# Shaping a minibinder against EBS_1328

The target is the bacterial UPF0225 protein EBS_1328.

Target sequence: MTACHCGSGLAYADCCGPFIAGERPAPTAEALMRSRYSAYVVEAIDYLGETLHPEHRSDWDRAATARWAAASQWLGLEVVATEGGGPDEETGMVEFIARFTENGQPRRHHERSRFARVDGRWYYVDGEIPKPQTQRKEGPRVGRNDPCPCGSGKKFKKCCGQ

Starting binder: NSEEELERYNYDIAEYIAWDIEDLLDEYEFEDEEALKEIERKLEYLRDFVDENEMDEEMREWVRKLFRYYYALKEAFLDYQIIMKRKR

A model of the two together, with the target as the first chain:
């Protein structure tokens, strides 16, 4: 009856719950990502460790993860895009935005997470941060008071820059 | 007249600073927190310079766009720090 924390619109018991409880593995990269978000919300810290790619477990700080999860109020998850990660695939990428508060401060975490399937199970590999698109002023780098590049003999602002 | 010439000179300076900031924003690497501080300082200078010289709305909008880009990169830097925290 409780809606899943991940915002899928499904009940928790029909979405992330069985994965976190260990009843069955997440079938896709997206399902794993959603379940890891829900694991932060319910503080299922062992699940977070178990779903890390084996190459990253030895450096993982369980205590720090537990403290961060406990100190945060989780406000929601938005899955922005996916690439691969289907039930028959070996790699996937999930782009998401998670919102939470930390020490009363609103935080927005935006990530493109990489996932890999190893022996039939999905794992979180690492994440990258989408760079904001460049917001350069369009056109040639010509000042308003420069001669117009068209060759008219007028200032740019009085010619092509109108 | 010298007043009109000064206005043109100051506008050219603002454009030059704005282009410099664009390059810094595009070249920014997440590991370089000091670069963000330098960009913020340049942005604050440009904003104050544009305000002091009462420049037109086109320049003011350009400055606002640069601030929006800077804040987006700053948020991305905070996201980068979260990922690095989780990997350790």
């Amino acid at each position: 009856m409780t809606a899943c924390h991940c915002g899928s619109g499904l009940a928790y018991a029909d979405c992330c719950g069985p994965f976190i409880a260990g009843e069955r593995p997440a079938p896709t990269a997206e399902a794993l990502m959603r379940s890891r978000y829900s694991a932060y919300v319910v503080e299922a810290i062992d699940y977070l460790g178990e779903t890390l790619h084996p190459e990253h477990r030895s450096d993982w700080d369980r205590a720090a993860t537990a403290r961060w999860a406990a100190a945060s109020q989780w406000l929601g998850l938005e899955v922005v895009a996916t690439e691969g990660g289907g039930p028959d695939e070996e790699t996937g990428m999930v782009e998401f935005i998670a919102r939470f508060t930390e020490n009363g401060q609103p935080r927005r975490h935006h990530e493109r997470s990489r996932f890999a399937r190893v022996d039939g199970r999905w794992y979180y590999v690492d994440g990258e941060i989408p760079k904001p698109q460049t917001q350069r002023k369009e056109g040639p780098r010509v000042g308003r008071n420069d001669p117009c590049p068209c060759g008219s003999g007028k200032k740019f602002k009085k010619c092509c820059g109108q | 007249n010298s007043e009109e010439e000064l206005e043109r000179y100051n506008y050219d300076i603002a454009e030059y600073i704005a282009w410099d900031i664009e390059d810094l924003l595009d070249e920014y690497e997440f590991e370089d927190e000091e670069a963000l501080k330098e960009i913020e300082r340049k942005l604050e200078y440009l904003r104050d310079f544009v305000d002091e010289n009462e420049m037109d709305e086109e320049m003011r909008e350009w400055v606002r766009k640069l601030f929006r880009y800077y804040y987006a990169l700053k948020e991305a830097f905070l996201d980068y720090q979260i990922i690095m925290k989780r990997k350790r």

All structures and binding changes here are computed predictions, not measurements.

## The edges of helix 3

Problem: What does Trp62→Ser + Tyr80→Met do to the starting binder? Trp62 rests against target Lys137, while Tyr80 grazes target Ile129.

Solution: The mutant is predicted to bind much more weakly and has no reliable pose. Losing aromatic bulk may cost packing, but neither change can be blamed alone.

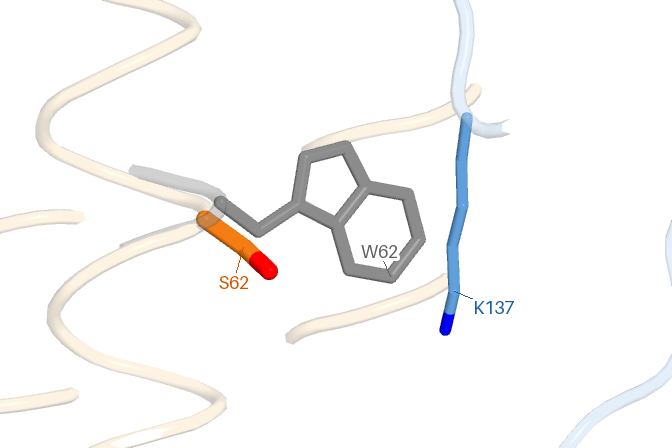
Trp62→Ser laid onto the earlier pose near target Lys137, with the old side chain gray, the new one orange and the target blue. In every panel, a dashed line is a polar contact in that particular model; some don't hold up in repeat predictions, and the text doesn't count them.

Problem: Binder Glu75 only brushes target Arg107 and Arg108. How does Glu75→Tyr fare?

Solution: It is expected to reduce affinity sharply. No convincing complex emerges, perhaps because these arginines favor a nearby negative charge even without close contact.

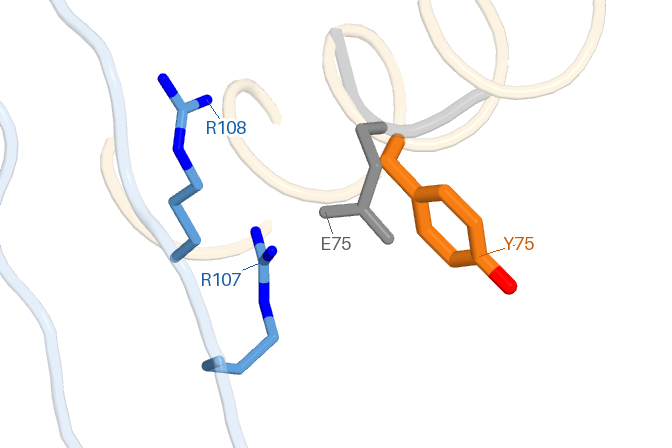
Glu75→Tyr laid onto the earlier pose, beside target Arg107 and Arg108.

## Helix 1 and the following loop

Problem: Binder Asp23 forms salt bridges with target Arg136 and Arg141, and binder Phe30 leans on target Ile129. What about Asp23→Ser + Phe30→Tyr?

Solution: Predicted binding weakens. The pose is uncertain, so the cause could be the lost charge, the new hydroxyl beside a hydrophobic residue, or both.

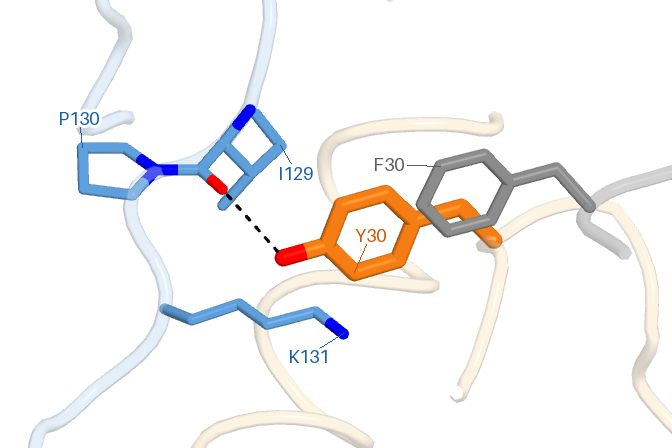
Phe30→Tyr with target Ile129, Pro130 and Lys131.

Problem: What follows from Arg8→Thr + Asp12→His? Both original residues contact target Asn145, and Arg8 sits near the like-charged target Lys155.

Solution: Expected affinity hardly moves, and the start remains the running best. Thr8 still touches target Asn145, while His12 loses the hydrogen bond to it and skims target Asp146. Relief from repulsion may offset that loss.

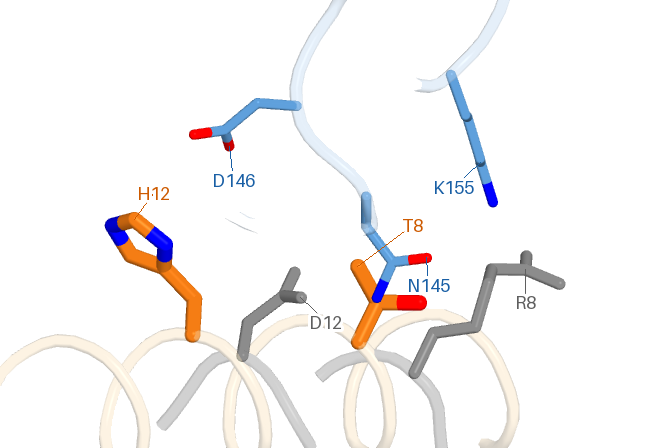
Arg8→Thr + Asp12→His with target Asn145, Asp146 and Lys155.

## Along helix 3 and the binder's ends

Problem: Binder Tyr69 lies against target Thr134 and Gln135. What happens with Tyr69→Glu?

Solution: This mutant is predicted to bind more tightly and becomes the running best. Glu69 keeps touching target Thr134, hydrogen-bonds to the Gln135 backbone and pairs with Arg136. An acid seems to suit this basic loop, even though binder Asp23 gives up its own bridge to that arginine.

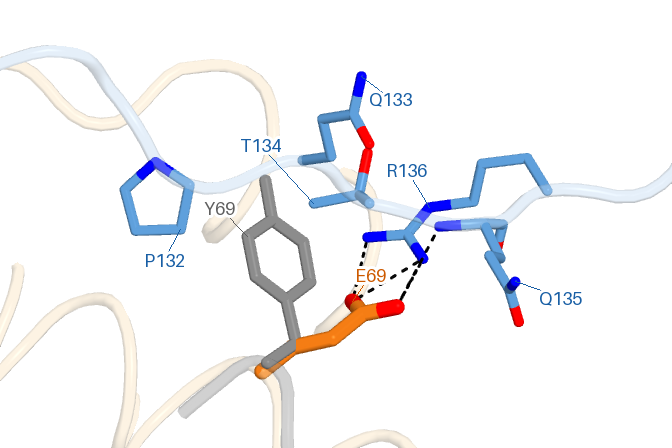
Tyr69→Glu along the target stretch from Pro132 to Arg136.

Problem: Binder Ile83 contacts target Glu111 and Gly127 through Ile129, while binder Lys87 meets target Asp126. How does Ile83→Glu + Lys87→Tyr compare?

Solution: The pair is expected to reduce affinity. Tyr87 reaches target Tyr40, Trp68 and His109, and Glu83 touches target His109 and Ile129, but binder Asp79 loses its hold on that histidine. An acid may be unwelcome so near target Glu111.

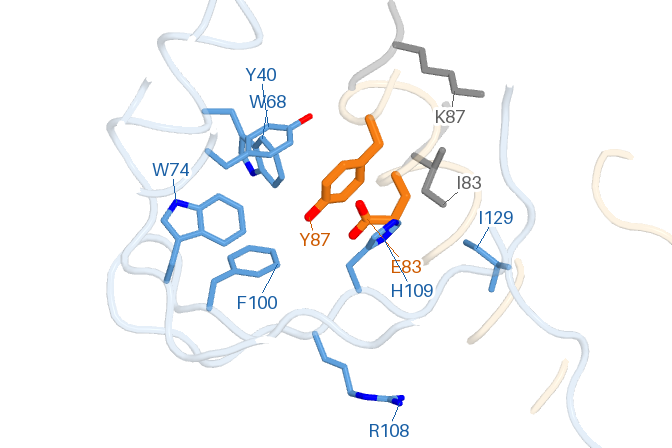
Ile83→Glu + Lys87→Tyr near target Tyr40, Trp68, His109 and Ile129, with the old binder laid onto the new pose.

Problem: What does Arg8→Asp + Arg86→Tyr do? Arg8 touches target Asn145 near Lys155, and Arg86 bonds with target Glu111 and Tyr124.

Solution: Tighter binding is predicted, and both changes carry forward. Asp8 forms salt bridges with target Lys155 and Lys157. Tyr86 settles against target Ala64 and Trp68, while binder Lys87 takes over the bridge to target Glu111. Charge matching and aromatic packing could both contribute.

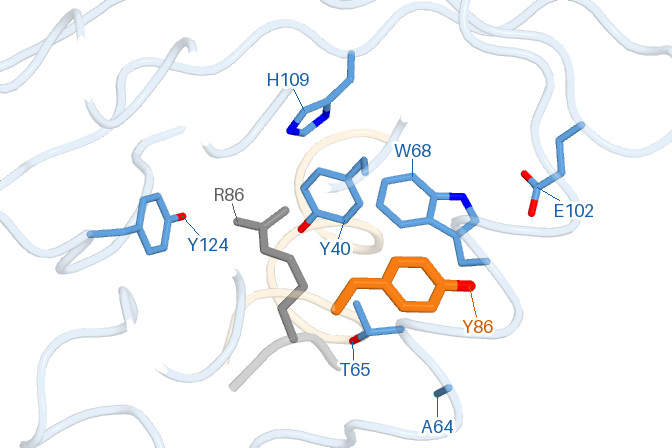
Arg86→Tyr among target Ala64, Thr65, Trp68 and Tyr124.

## Facing the target's long loop

Problem: Binder Glu69 engages target Thr134, Gln135 and Arg136. What comes of Glu69→Arg?

Solution: Predicted affinity falls steeply, and the binder cannot be placed with confidence. Repulsion from target Arg136 is the likely reason, consistent with glutamate outranking tyrosine here.

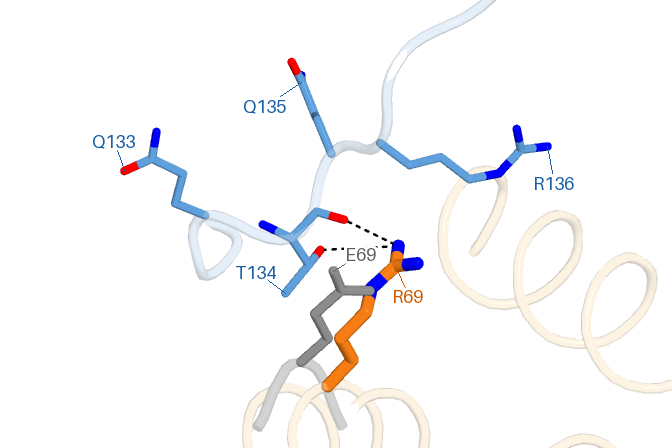
Glu69→Arg beside target Gln133 through Arg136.

Problem: Binder Ala72 and Ala76 both sit against target Pro132. What is the effect of Ala72→Trp + Ala76→Ile?

Solution: The mutant is predicted to bind far more weakly. Both larger residues still touch the proline, but binder Asp79 loses target His109 and Ile129. The added bulk may shift the helix out of place.

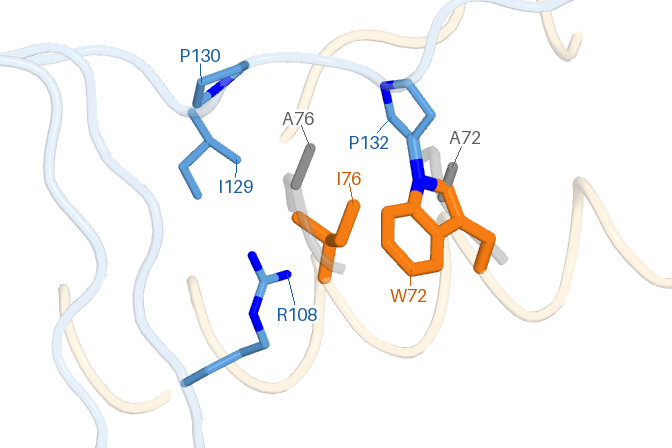
Ala72→Trp + Ala76→Ile with target Arg108, Ile129, Pro130 and Pro132.

Problem: How about Glu15→Tyr + Ala76→Ile? Glu15 touches target Gly143 and bonds to the Arg144 backbone, while Ala76 meets target Pro132.

Solution: A large drop in affinity is expected. Tyr15 hydrogen-bonds to target Arg144 and Ile76 retains the proline, but binder Asp8 leaves target Asn145 and Lys155. Either larger side chain might disturb the fit.

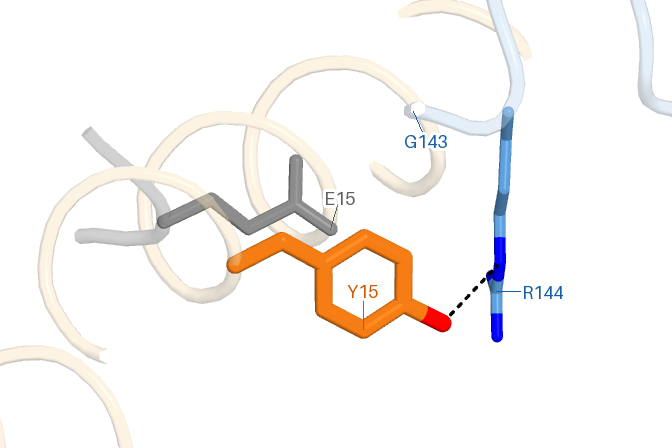
Glu15→Tyr next to target Gly143 and Arg144.

## Helix 3 across the target's strands and loop

Problem: Binder Ile83 touches target Glu111, Gly127 and Ile129, and binder Lys87 contacts target Glu111 and Tyr124. Where does Ile83→Leu + Lys87→Ile land?

Solution: Predicted binding is about the same, so the running best stands. Leu83 keeps target Gly127 and Ile129, and Ile87 lies against target His109 and Tyr124. Nonpolar contact may make up for the lysine's lost salt bridge.

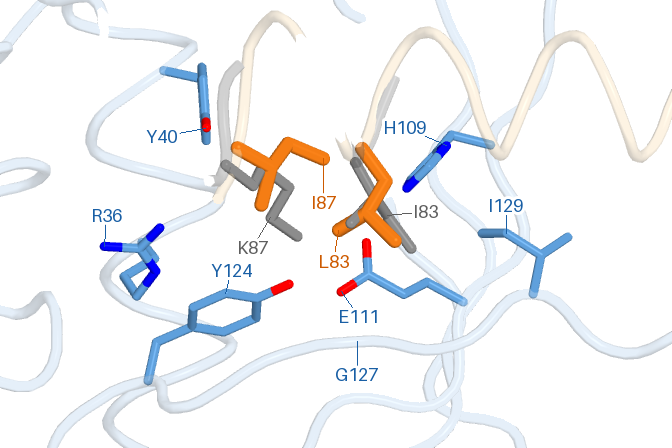
Ile83→Leu + Lys87→Ile near target His109, Glu111, Tyr124, Gly127 and Ile129.

Problem: Binder Lys65 hydrogen-bonds to the backbone of target Gln135, and binder Ile82 nestles among target Trp68, Phe100 and His109. What does Lys65→Asn + Ile82→Leu bring?

Solution: This pair is predicted to bind more weakly. Asn65 makes no lasting contact, and Leu82 loses target Phe100. Shorter reach and altered branching are both plausible causes.

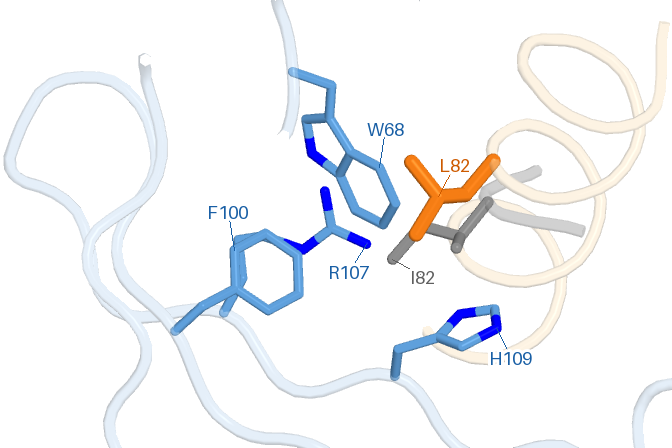
Ile82→Leu with target Trp68, Phe100, Arg107 and His109.

Problem: What happens with Tyr28→Phe + Asp79→Ser? The Tyr28 backbone bonds to target Lys131, while Asp79 contacts target His109, Ile129 and the His110 backbone.

Solution: These changes are expected to enhance affinity, and both join the running best. Phe28 preserves the backbone bond, Ser79 hydrogen-bonds to target Arg107 and His109, and binder Glu75 and Leu78 gain contacts on that strand. A smaller residue may let the helix seat better, though the two changes are not tested apart.

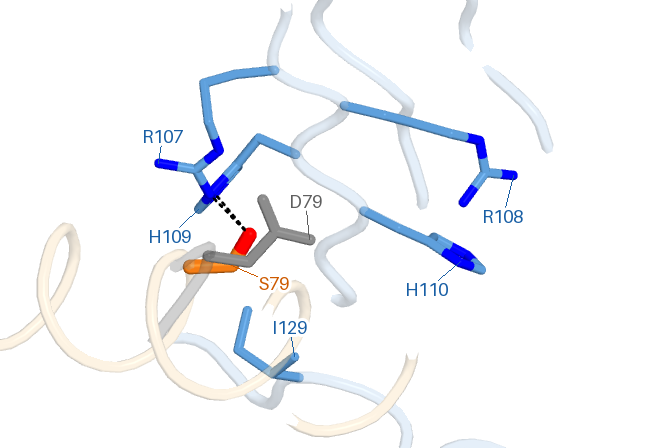
Asp79→Ser beside target Arg107 through His110 and Ile129.

Problem: Binder Ala76 faces target Pro132, and binder Ile82 meets target Trp68, Phe100 and His109. How does Ala76→Leu + Ile82→Val fare?

Solution: Much weaker binding is predicted. Leu76 adds target Ile129, but Val82 keeps only target Trp68, and binder Glu69 and Ala72 lose loop contacts. Every mutant enlarging Ala76 fares badly, which suggests crowding, although each carries a second change.

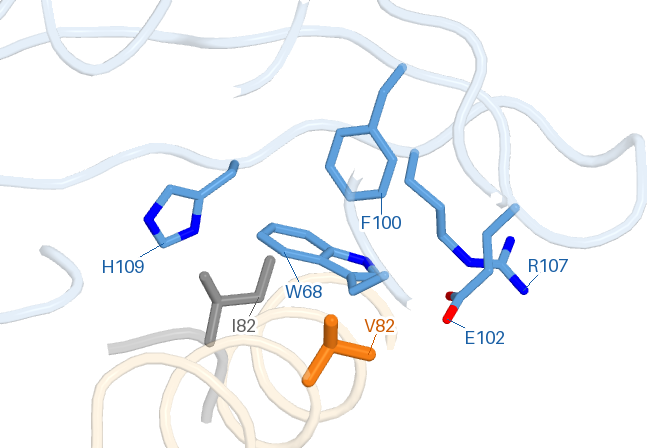
Ile82→Val near target Trp68, Phe100 and His109.

Problem: Binder Tyr80 makes only glancing contact with target Ile129. What does Tyr80→Met do alone?

Solution: It is expected to reduce affinity. Met80 actually sits more closely against that isoleucine, so the contacts do not explain the result.

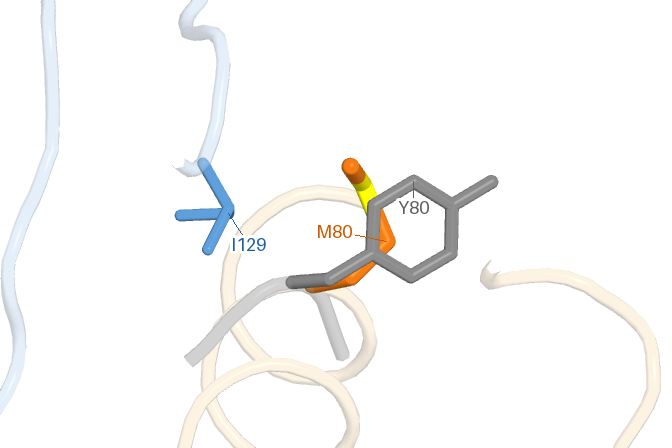
Tyr80→Met beside target Ile129.

Problem: Binder Lys65 bonds to the target's Gln135 backbone, and binder Lys87 meets target Glu111 and Tyr124. What about Lys65→Leu + Lys87→Ile?

Solution: The mutant is predicted to bind more weakly. Leu65 finds no stable partner, and Ile87 keeps target Tyr124 without the salt bridge. Since Ile87 is tolerated in another pairing and both mutants replacing Lys65 decline, the lost backbone bond is the likelier cause.

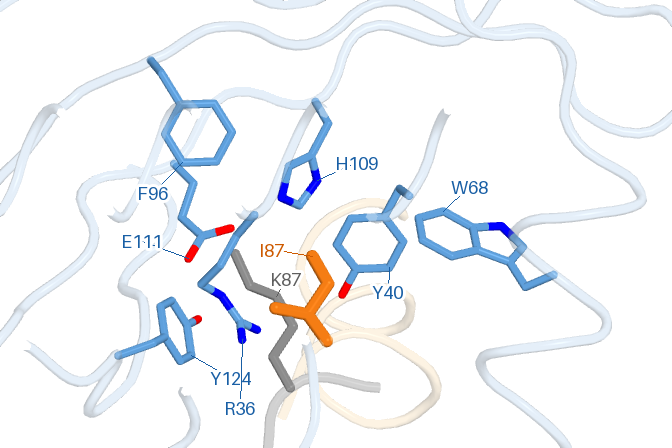
Lys87→Ile near target His109, Glu111 and Tyr124.

## The whole interface

The best design carries Arg8→Asp + Tyr28→Phe + Tyr69→Glu + Asp79→Ser + Arg86→Tyr, and is predicted to bind much more tightly than the start, in a confidently modelled pose.

Final binder: NSEEELEDYNYDIAEYIAWDIEDLLDEFEFEDEEALKEIERKLEYLRDFVDENEMDEEMREWVRKLFREYYALKEAFLSYQIIMKYKR

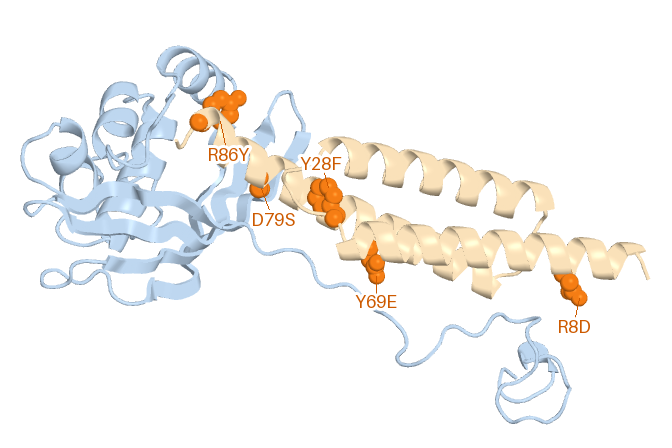
The final complex, with the target pale blue, the binder pale orange and side chains that differ from the start as orange spheres.

The predictions favor acids facing the target's basic loop. Binder Glu69 opposite target Arg136 is the clearest case, joined by binder Glu22, Asp23 and Asp26, and by binder Asp8 opposite target Lys155 and Lys157. Binder Lys65 is an exception, apparently worth keeping for its backbone hydrogen bond.

Along the binder's helix 3, they favor small residues at 72 and 76 over target Pro132, an acid at 75 near target Arg107, a small polar residue at 79 and tyrosine at 80. Isoleucine at 82 and tyrosine at 86 suit the patch around target Trp68, and position 83 appears to prefer a nonpolar side chain. Many of these preferences rest on paired changes.

The predictions argue against a positive charge at 69, bulk over the proline, an acid at 83, and trading the glutamates at 15 or 75 for tyrosine.